Researcher: The target is a C-type lectin domain-containing protein from Strongyloidea, possibly just one domain of it: MTVYSTCLAFSVYFGTVANQENFADAEDECMRIGGHLPSISNAFENAAVQNAVQKLLGTNFGGKIIIGYSNLMNKGFTWSDGNPSKYTNWAPGEPVTAVGGVAWMDFLTGWWNTAAPLATSHFICALPSHRINC

The starting design is a 78-residue minibinder: DPPPIKGINMVRVDFVDRGNLYTVTFLQYDADGRLLDRTTKRYIVDGDLNTPTEPESVVFELFDEDGNITSTTVWVKQ

In silico complex, binder last:
Amino acid sequence: MTVYSTCLAFSVYFGTVANQENFADAEDECMRIGGHLPSISNAFENAAVQNAVQKLLGTNFGGKIIIGYSNLMNKGFTWSDGNPSKYTNWAPGEPVTAVGGVAWMDFLTGWWNTAAPLATSHFICALPSHRINC
Amino acid sequence: DPPPIKGINMVRVDFVDRGNLYTVTFLQYDADGRLLDRTTKRYIVDGDLNTPTEPESVVFELFDEDGNITSTTVWVKQ
Repeated sequence: MTVYSTCLAFSVYFGTVANQENFADAEDECMRIGGHLPSISNAFENAAVQNAVQKLLGTNFGGKIIIGYSNLMNKGFTWSDGNPSKYTNWAPGEPVTAVGGVAWMDFLTGWWNTAAPLATSHFICALPSHRINC
Repeated sequence: DPPPIKGINMVRVDFVDRGNLYTVTFLQYDADGRLLDRTTKRYIVDGDLNTPTEPESVVFELFDEDGNITSTTVWVKQ
């Protein structure tokens, strides 16, 4: 179908307060409670993650979160939840392609930067997204 | 509808795409599953969702324990 009148999608985010983990441990924690680190398919989803972080974690936590995008297999960046999206929002000069890199988001700006796989930061979790008539 | 997760705050985000009008609605729930607030952002888009735009309007709504709106704040792009 080349034209549709309305597309509805939704995502649910939930926070794990105050914990700081590396990428792998954060993803494991999200999976344990039914989700994944968030994936992002467009600019409006990027802004939604920014907003969800502020609502779930507050404004005083330090500004960067782990998102589900990584190059841990050294075969290019992929989303931990299996999202095939090619959308990116790298800050100027990013990604710095260290082997095995992971992506963090600055929730204030929405820009992404690479971080070391063992570096720790805050995170939120996302349930699988649902799409209707898209 | 996603199942409630007891003891965990949640944010639901609805995306409604109607061609040149795109609406993003944020629904914040407390740990008991009660709706605390709703934020509705409306955008004019040209079908390209990879370019960020400023919303045309934002509506902020607060709710009481019975689900009634107790506050509405509206922002409109100049």

Where do they meet?

Modeller: Every structure and binding outcome here is a computed prediction, with nothing measured experimentally. The binder's first strand runs alongside a target strand, with backbone hydrogen bonds joining binder V11, V13, F15 and D17 to target Y13, S11, A9 and C7, respectively. The binder's sheet also covers a target helix bearing F44, A48, N51 and K55, and its loop around L49 meets target A43 and F44. Each round is compared with the best design so far, the reference.

Researcher: Does the substitution D37E damage binding?

Modeller: It doesn't; predicted binding is stable. Aspartate on the binder's third strand forms a salt bridge with target K55. Glutamate carries the same charge on a longer arm and keeps that bridge. The reference retains D37.

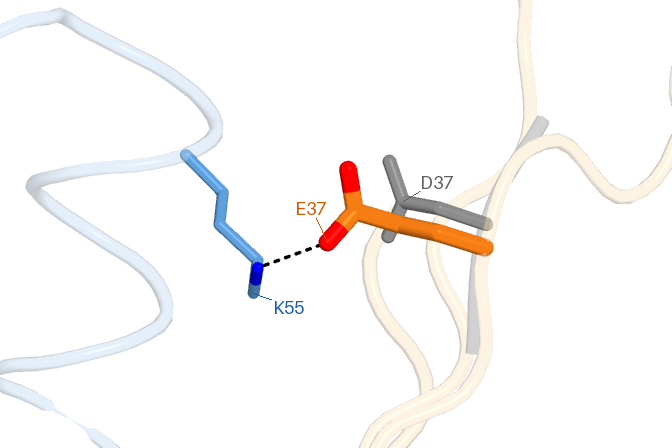
D37E beside target K55, with the old side chain in gray, the new one in orange and the target residue in blue. These views use one predicted model apiece and draw its polar contacts as dashes; the description keeps to bonds found in a majority of the models.

Researcher: How does L49I alter recognition of the target?

Modeller: Predicted recognition worsens, so leucine stays. Both side chains touch target N42 and F44, but with isoleucine the loop loses its backbone hydrogen bond to target A43, and a new contact between binder N50 and target N42 doesn't compensate. Isoleucine branches closer to the backbone, which may disturb the geometry that bond needs.

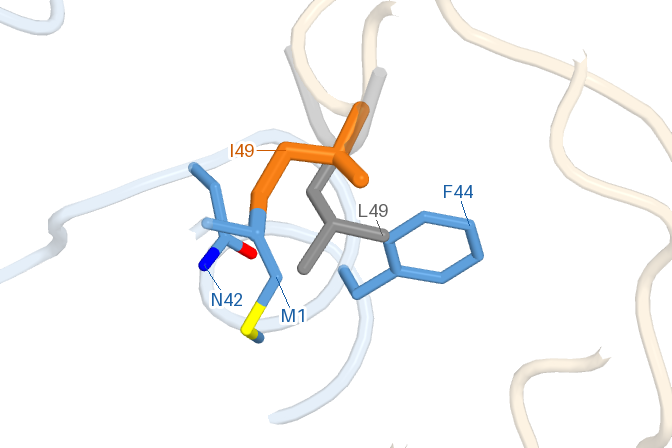
L49I with target N42 and F44.

Researcher: What does Q28W do to the interaction?

Modeller: Nothing notable; the modelled interaction holds. Tryptophan on the second strand rests against target K55, as glutamine does. The large ring finds no additional partner and isn't kept.

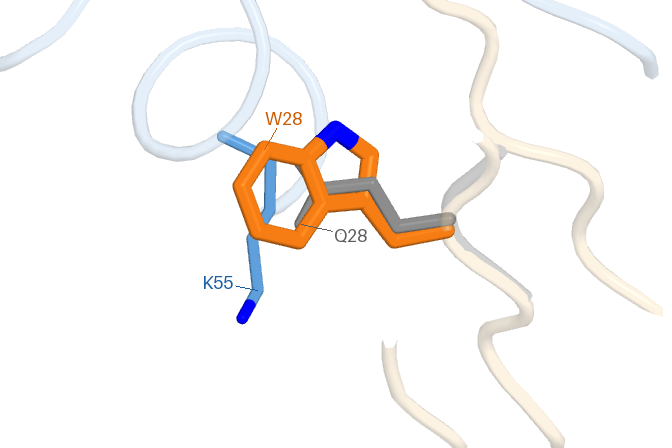
Q28W beside target K55.

Researcher: Were the binder to carry I5M, how would it fare?

Modeller: It is predicted to be on par with the reference. Either hydrophobic side chain in this N-terminal loop meets target F14, suggesting some latitude in shape. I5 remains.

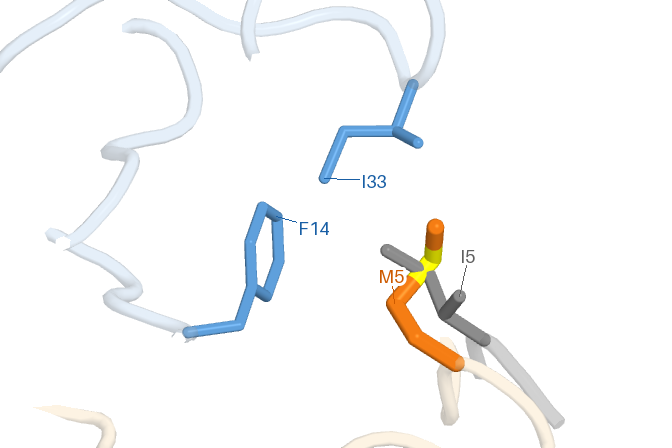
I5M with target F14 and I33.

Researcher: Assess whether Q28E damages binding.

Modeller: It doesn't; computed binding is steady. Glutamate keeps the contact with target K55 and adds a salt bridge. That lysine already pairs with binder D37 in the reference, so another acid may have little to offer. Q28 stays.

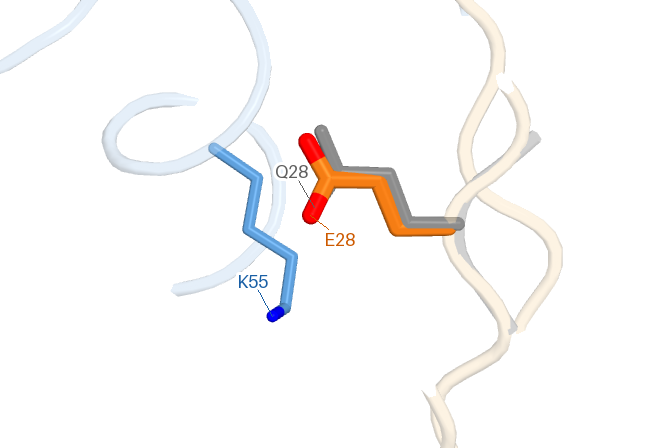
Q28E beside target K55.

Researcher: How does K41R affect recognition?

Modeller: Predicted recognition is unchanged. Lysine on the third strand only grazes target N51, whereas arginine hydrogen-bonds to it. Such a bond competes with water, which may be why it brings no clear benefit. The reference keeps lysine.

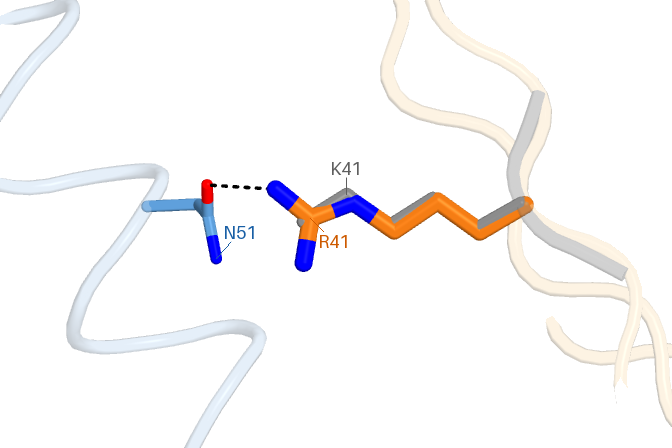
K41R beside target N51.

Researcher: Say what N50D does to the interaction.

Modeller: The interaction is expected to hold. Aspartate is close to asparagine in shape and preserves this loop's contact with target Y87. The added charge gains no partner and isn't carried forward.

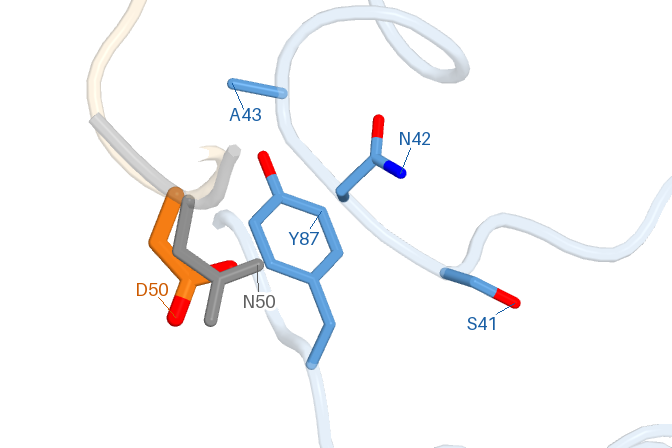
N50D with target S41, N42, A43 and Y87.

Researcher: How would a binder with M10L compare?

Modeller: About level with the reference in predicted binding. Methionine and leucine both offer a nonpolar surface to target V12 from the first strand, so the contact survives. M10 stays.

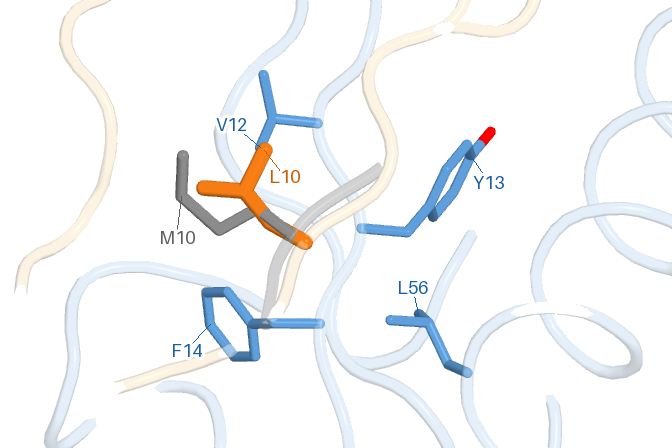
M10L with target V12, Y13, F14 and L56.

Researcher: Does P52L harm binding?

Modeller: It doesn't; predicted binding improves. Proline in this loop touches target A43, while leucine reaches target F44 and A47 instead. Its longer hydrophobic side chain probably covers that nonpolar stretch of helix better, and removing proline may also let the loop adjust. The gain comes despite binder N50 losing contact with target Y87. This design becomes the reference.

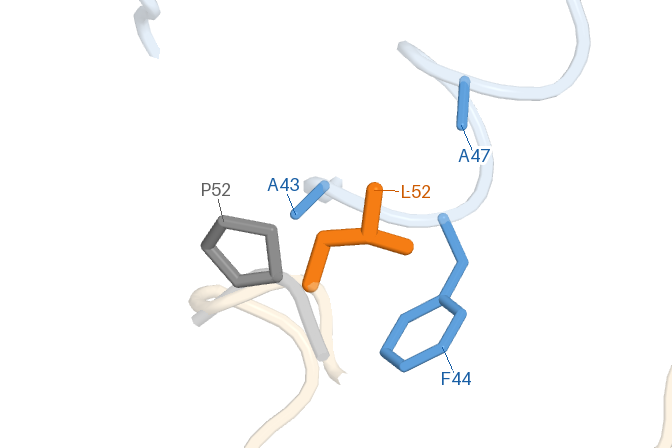
P52L with target A43, F44 and A47.

Researcher: How does F15W change recognition?

Modeller: Modelled recognition is about the same. This first-strand residue keeps its backbone bond to target A9 and its contacts with target A9, E45 and A48. Tryptophan also reaches target F10 and F44 and hydrogen-bonds to target S11, while binder I5 and V16 pick up target I33 and L8, respectively. The contacts don't explain why these additions bring no advantage. F15 remains.

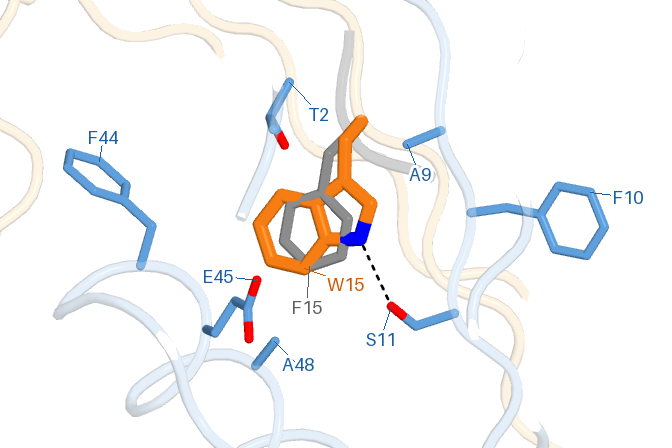
F15W with target A9, F10, S11, F44, E45 and A48.

Researcher: What does P2I do to the interaction?

Modeller: Nothing notable in the prediction. Isoleucine takes over proline's nonpolar contact from the N-terminal loop to target F10, and binder F15 gains a contact with target F44. Proline's rigidity seems dispensable here, but the substitution isn't adopted.

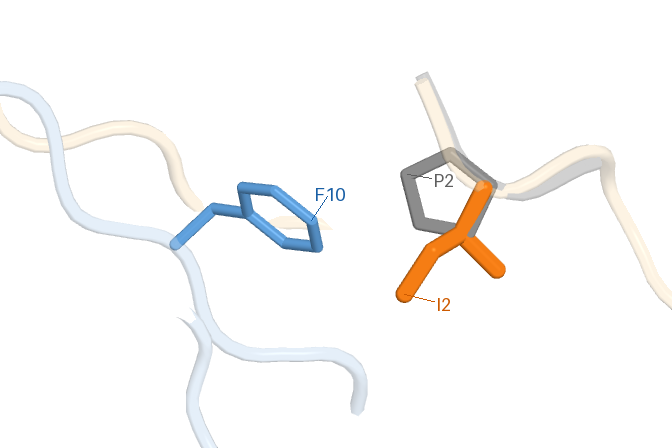
P2I beside target F10.

Researcher: Were the binder to carry D14P, how would it fare?

Modeller: It is predicted to do far worse than the reference. Aspartate only brushes target A9 and F10, yet with proline the binder cannot be placed reliably on the target. Position 14 lies within the pairing strand. Proline lacks an amide hydrogen and restricts the backbone, so it probably distorts that strand or the binder's own sheet. D14 stays.

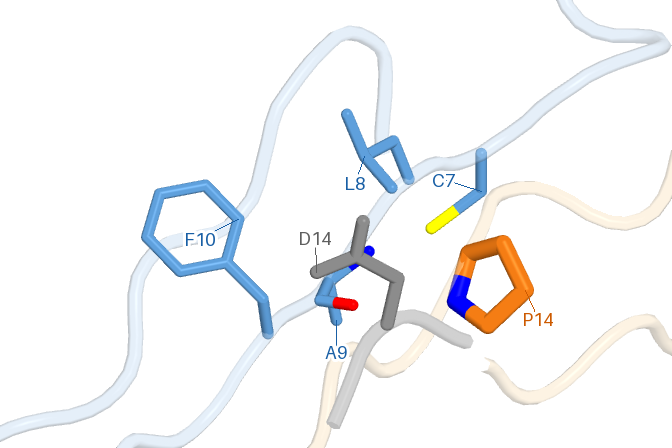
D14P laid onto the earlier design's pose, with target C7, L8, A9 and F10.

Researcher: Assess whether M10K damages binding.

Modeller: It doesn't; predicted binding is stable. Lysine still meets target V12, plausibly through the hydrocarbon part of its side chain. Together with the leucine round, this suggests a tolerant position. The reference is unchanged.

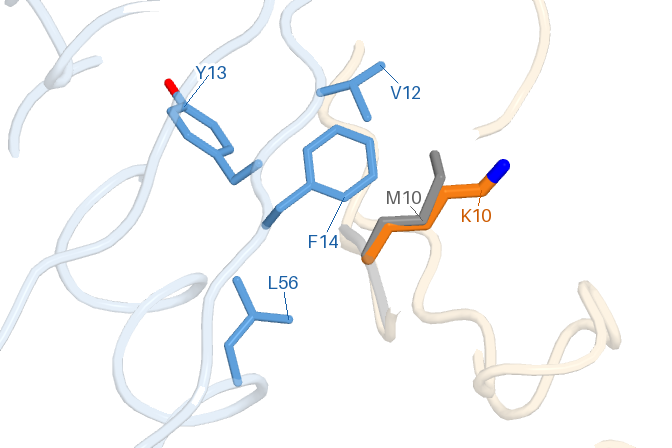
M10K with target V12, Y13, F14 and L56.

Researcher: How does Y22R alter recognition?

Modeller: Predicted recognition improves, and R22 joins L52 in the reference. Tyrosine and arginine on the second strand both lie against target F44, but much changes elsewhere. Binder D1 gains a backbone hydrogen bond to target Y13, and binder P3 and P4 settle against the same residue. Binder M10 leaves target V12, and binder R12 leaves target F10.

The strand pairing also slides by one residue, a shift in register: binder V11, V13, F15 and D17 now pair with target F14, V12, F10 and L8. This arrangement may underlie the gain, though arginine's own contact doesn't explain why it arises.

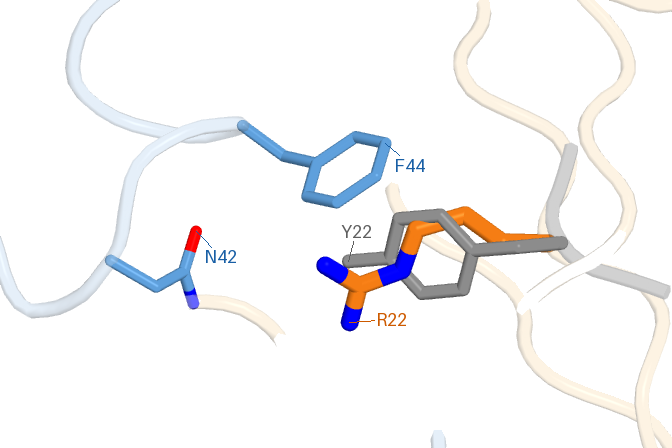
Y22R with target N42 and F44.

Researcher: Say what P3A does to the interaction.

Modeller: The computed interaction holds. The smaller alanine gives up proline's contact with target Y13 and finds no lasting replacement. Binder D1 loses its bond to that tyrosine, and binder I5 leaves target I33. Meanwhile, binder P2 reaches target H130, and binder I8 meets target G15 and I33, so the loop seems to have comparable alternatives. P3 stays.

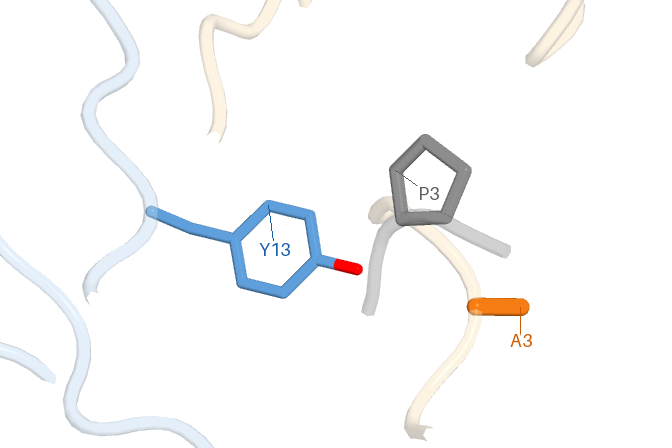
P3A beside target Y13.

Researcher: How would the binder fare with V11I?

Modeller: On par with the reference, by prediction. Both beta-branched residues suit a strand, keep the backbone bond to target F14 and touch target A52, K55 and L56. The extra carbon reaches nothing new, and valine remains.

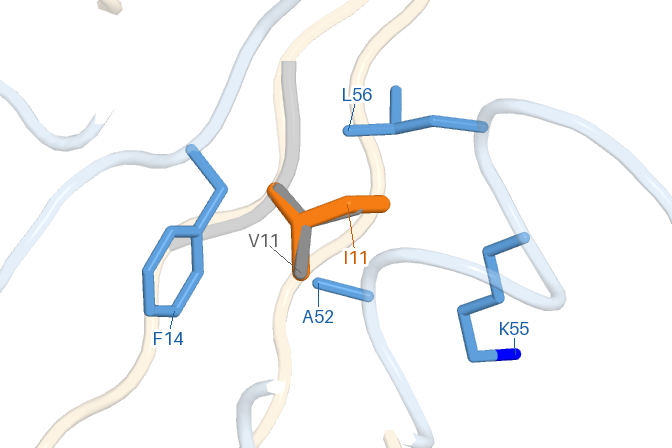
V11I with target F14, A52, K55 and L56.

Researcher: Does R12M damage binding?

Modeller: It does; predicted binding suffers greatly. Arginine on the first strand hydrogen-bonds to target S11 and Y13 and lies against the tyrosine. Methionine cannot donate those side-chain bonds and meets target F10 and V12 instead. Binder V11 and V13 return to their starting partners, target Y13 and S11, while binder D1, P3 and P4 all lose target Y13. R12 therefore appears to hold the shifted register in place, and it stays.

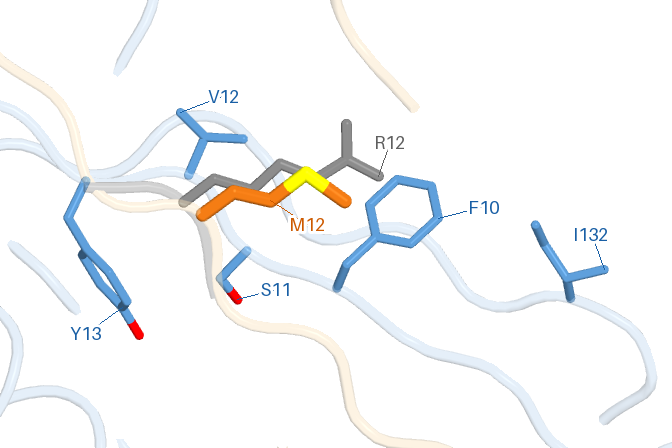
R12M with target F10, S11, V12, Y13 and I132.

Researcher: How does I5F affect recognition?

Modeller: Modelled recognition is unchanged. In the current reference, this loop isoleucine touches target I33 and L127. Phenylalanine keeps only the latter, while binder V16 gains target A9. As in the methionine round, another hydrophobic shape is tolerated but not adopted.

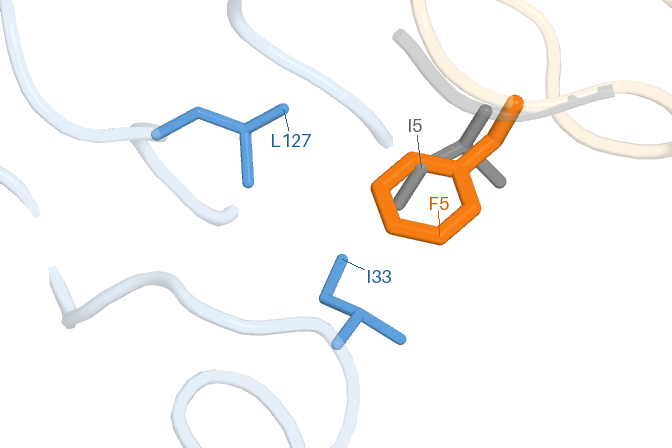
I5F with target I33 and L127.

Researcher: What does N50Q do to the interaction?

Modeller: Nothing notable is predicted. Binder N50 is back against target Y87 in this reference, whereas the longer glutamine only skims target A43 and Y87. That loop contact seems to contribute little. N50 remains.

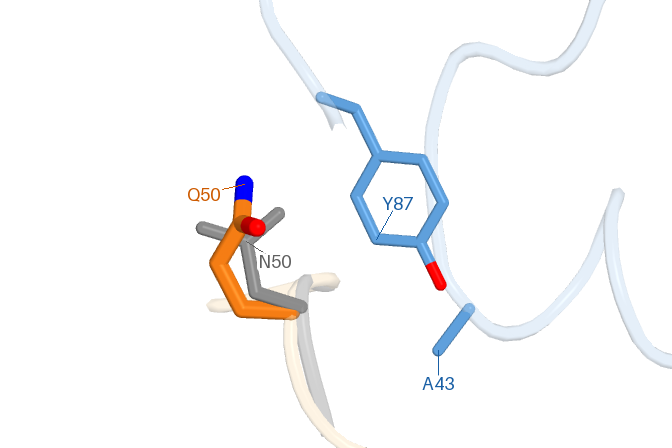
N50Q with target A43 and Y87.

Researcher: Which design is best overall?

Modeller: The one carrying P52L and Y22R, which has a confidently modelled interface and is predicted to bind far better than the start: DPPPIKGINMVRVDFVDRGNLRTVTFLQYDADGRLLDRTTKRYIVDGDLNTLTEPESVVFELFDEDGNITSTTVWVKQ

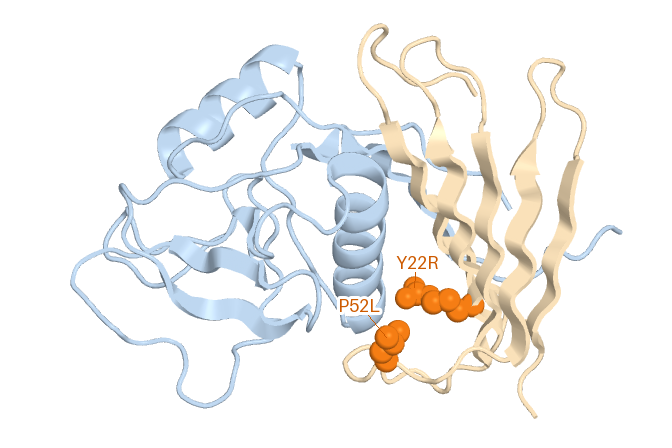
The final complex, with the target in pale blue, the binder in pale orange and the side chains changed by Y22R and P52L as orange spheres.

Researcher: What does this target want from a binder?

Modeller: The predictions favor a regular strand through binder positions 11 to 17, paired with target F14 to L8. In that register they favor arginine at binder position 12, to hydrogen-bond with target S11 and Y13. Hydrophobic binder V11, V13, F15 and F26 cover the target helix, with room for somewhat larger side chains at 11 and 15.

Around target F44, they favor leucine at binder positions 49 and 52 and arginine at 22, although that arginine's benefit may be indirect. Binder Y43 and V45 share this patch, but no round tests them. Either acid at binder position 37 can pair with target K55.

The changes to avoid in the binder are proline within the pairing strand, loss of the hydrogen-bonding side chain at 12, and isoleucine at 49. The N-terminal loop and binder positions 10, 28, 41 and 50 tolerate the substitutions tried, and an added salt bridge or hydrogen bond does not by itself promise better predicted binding.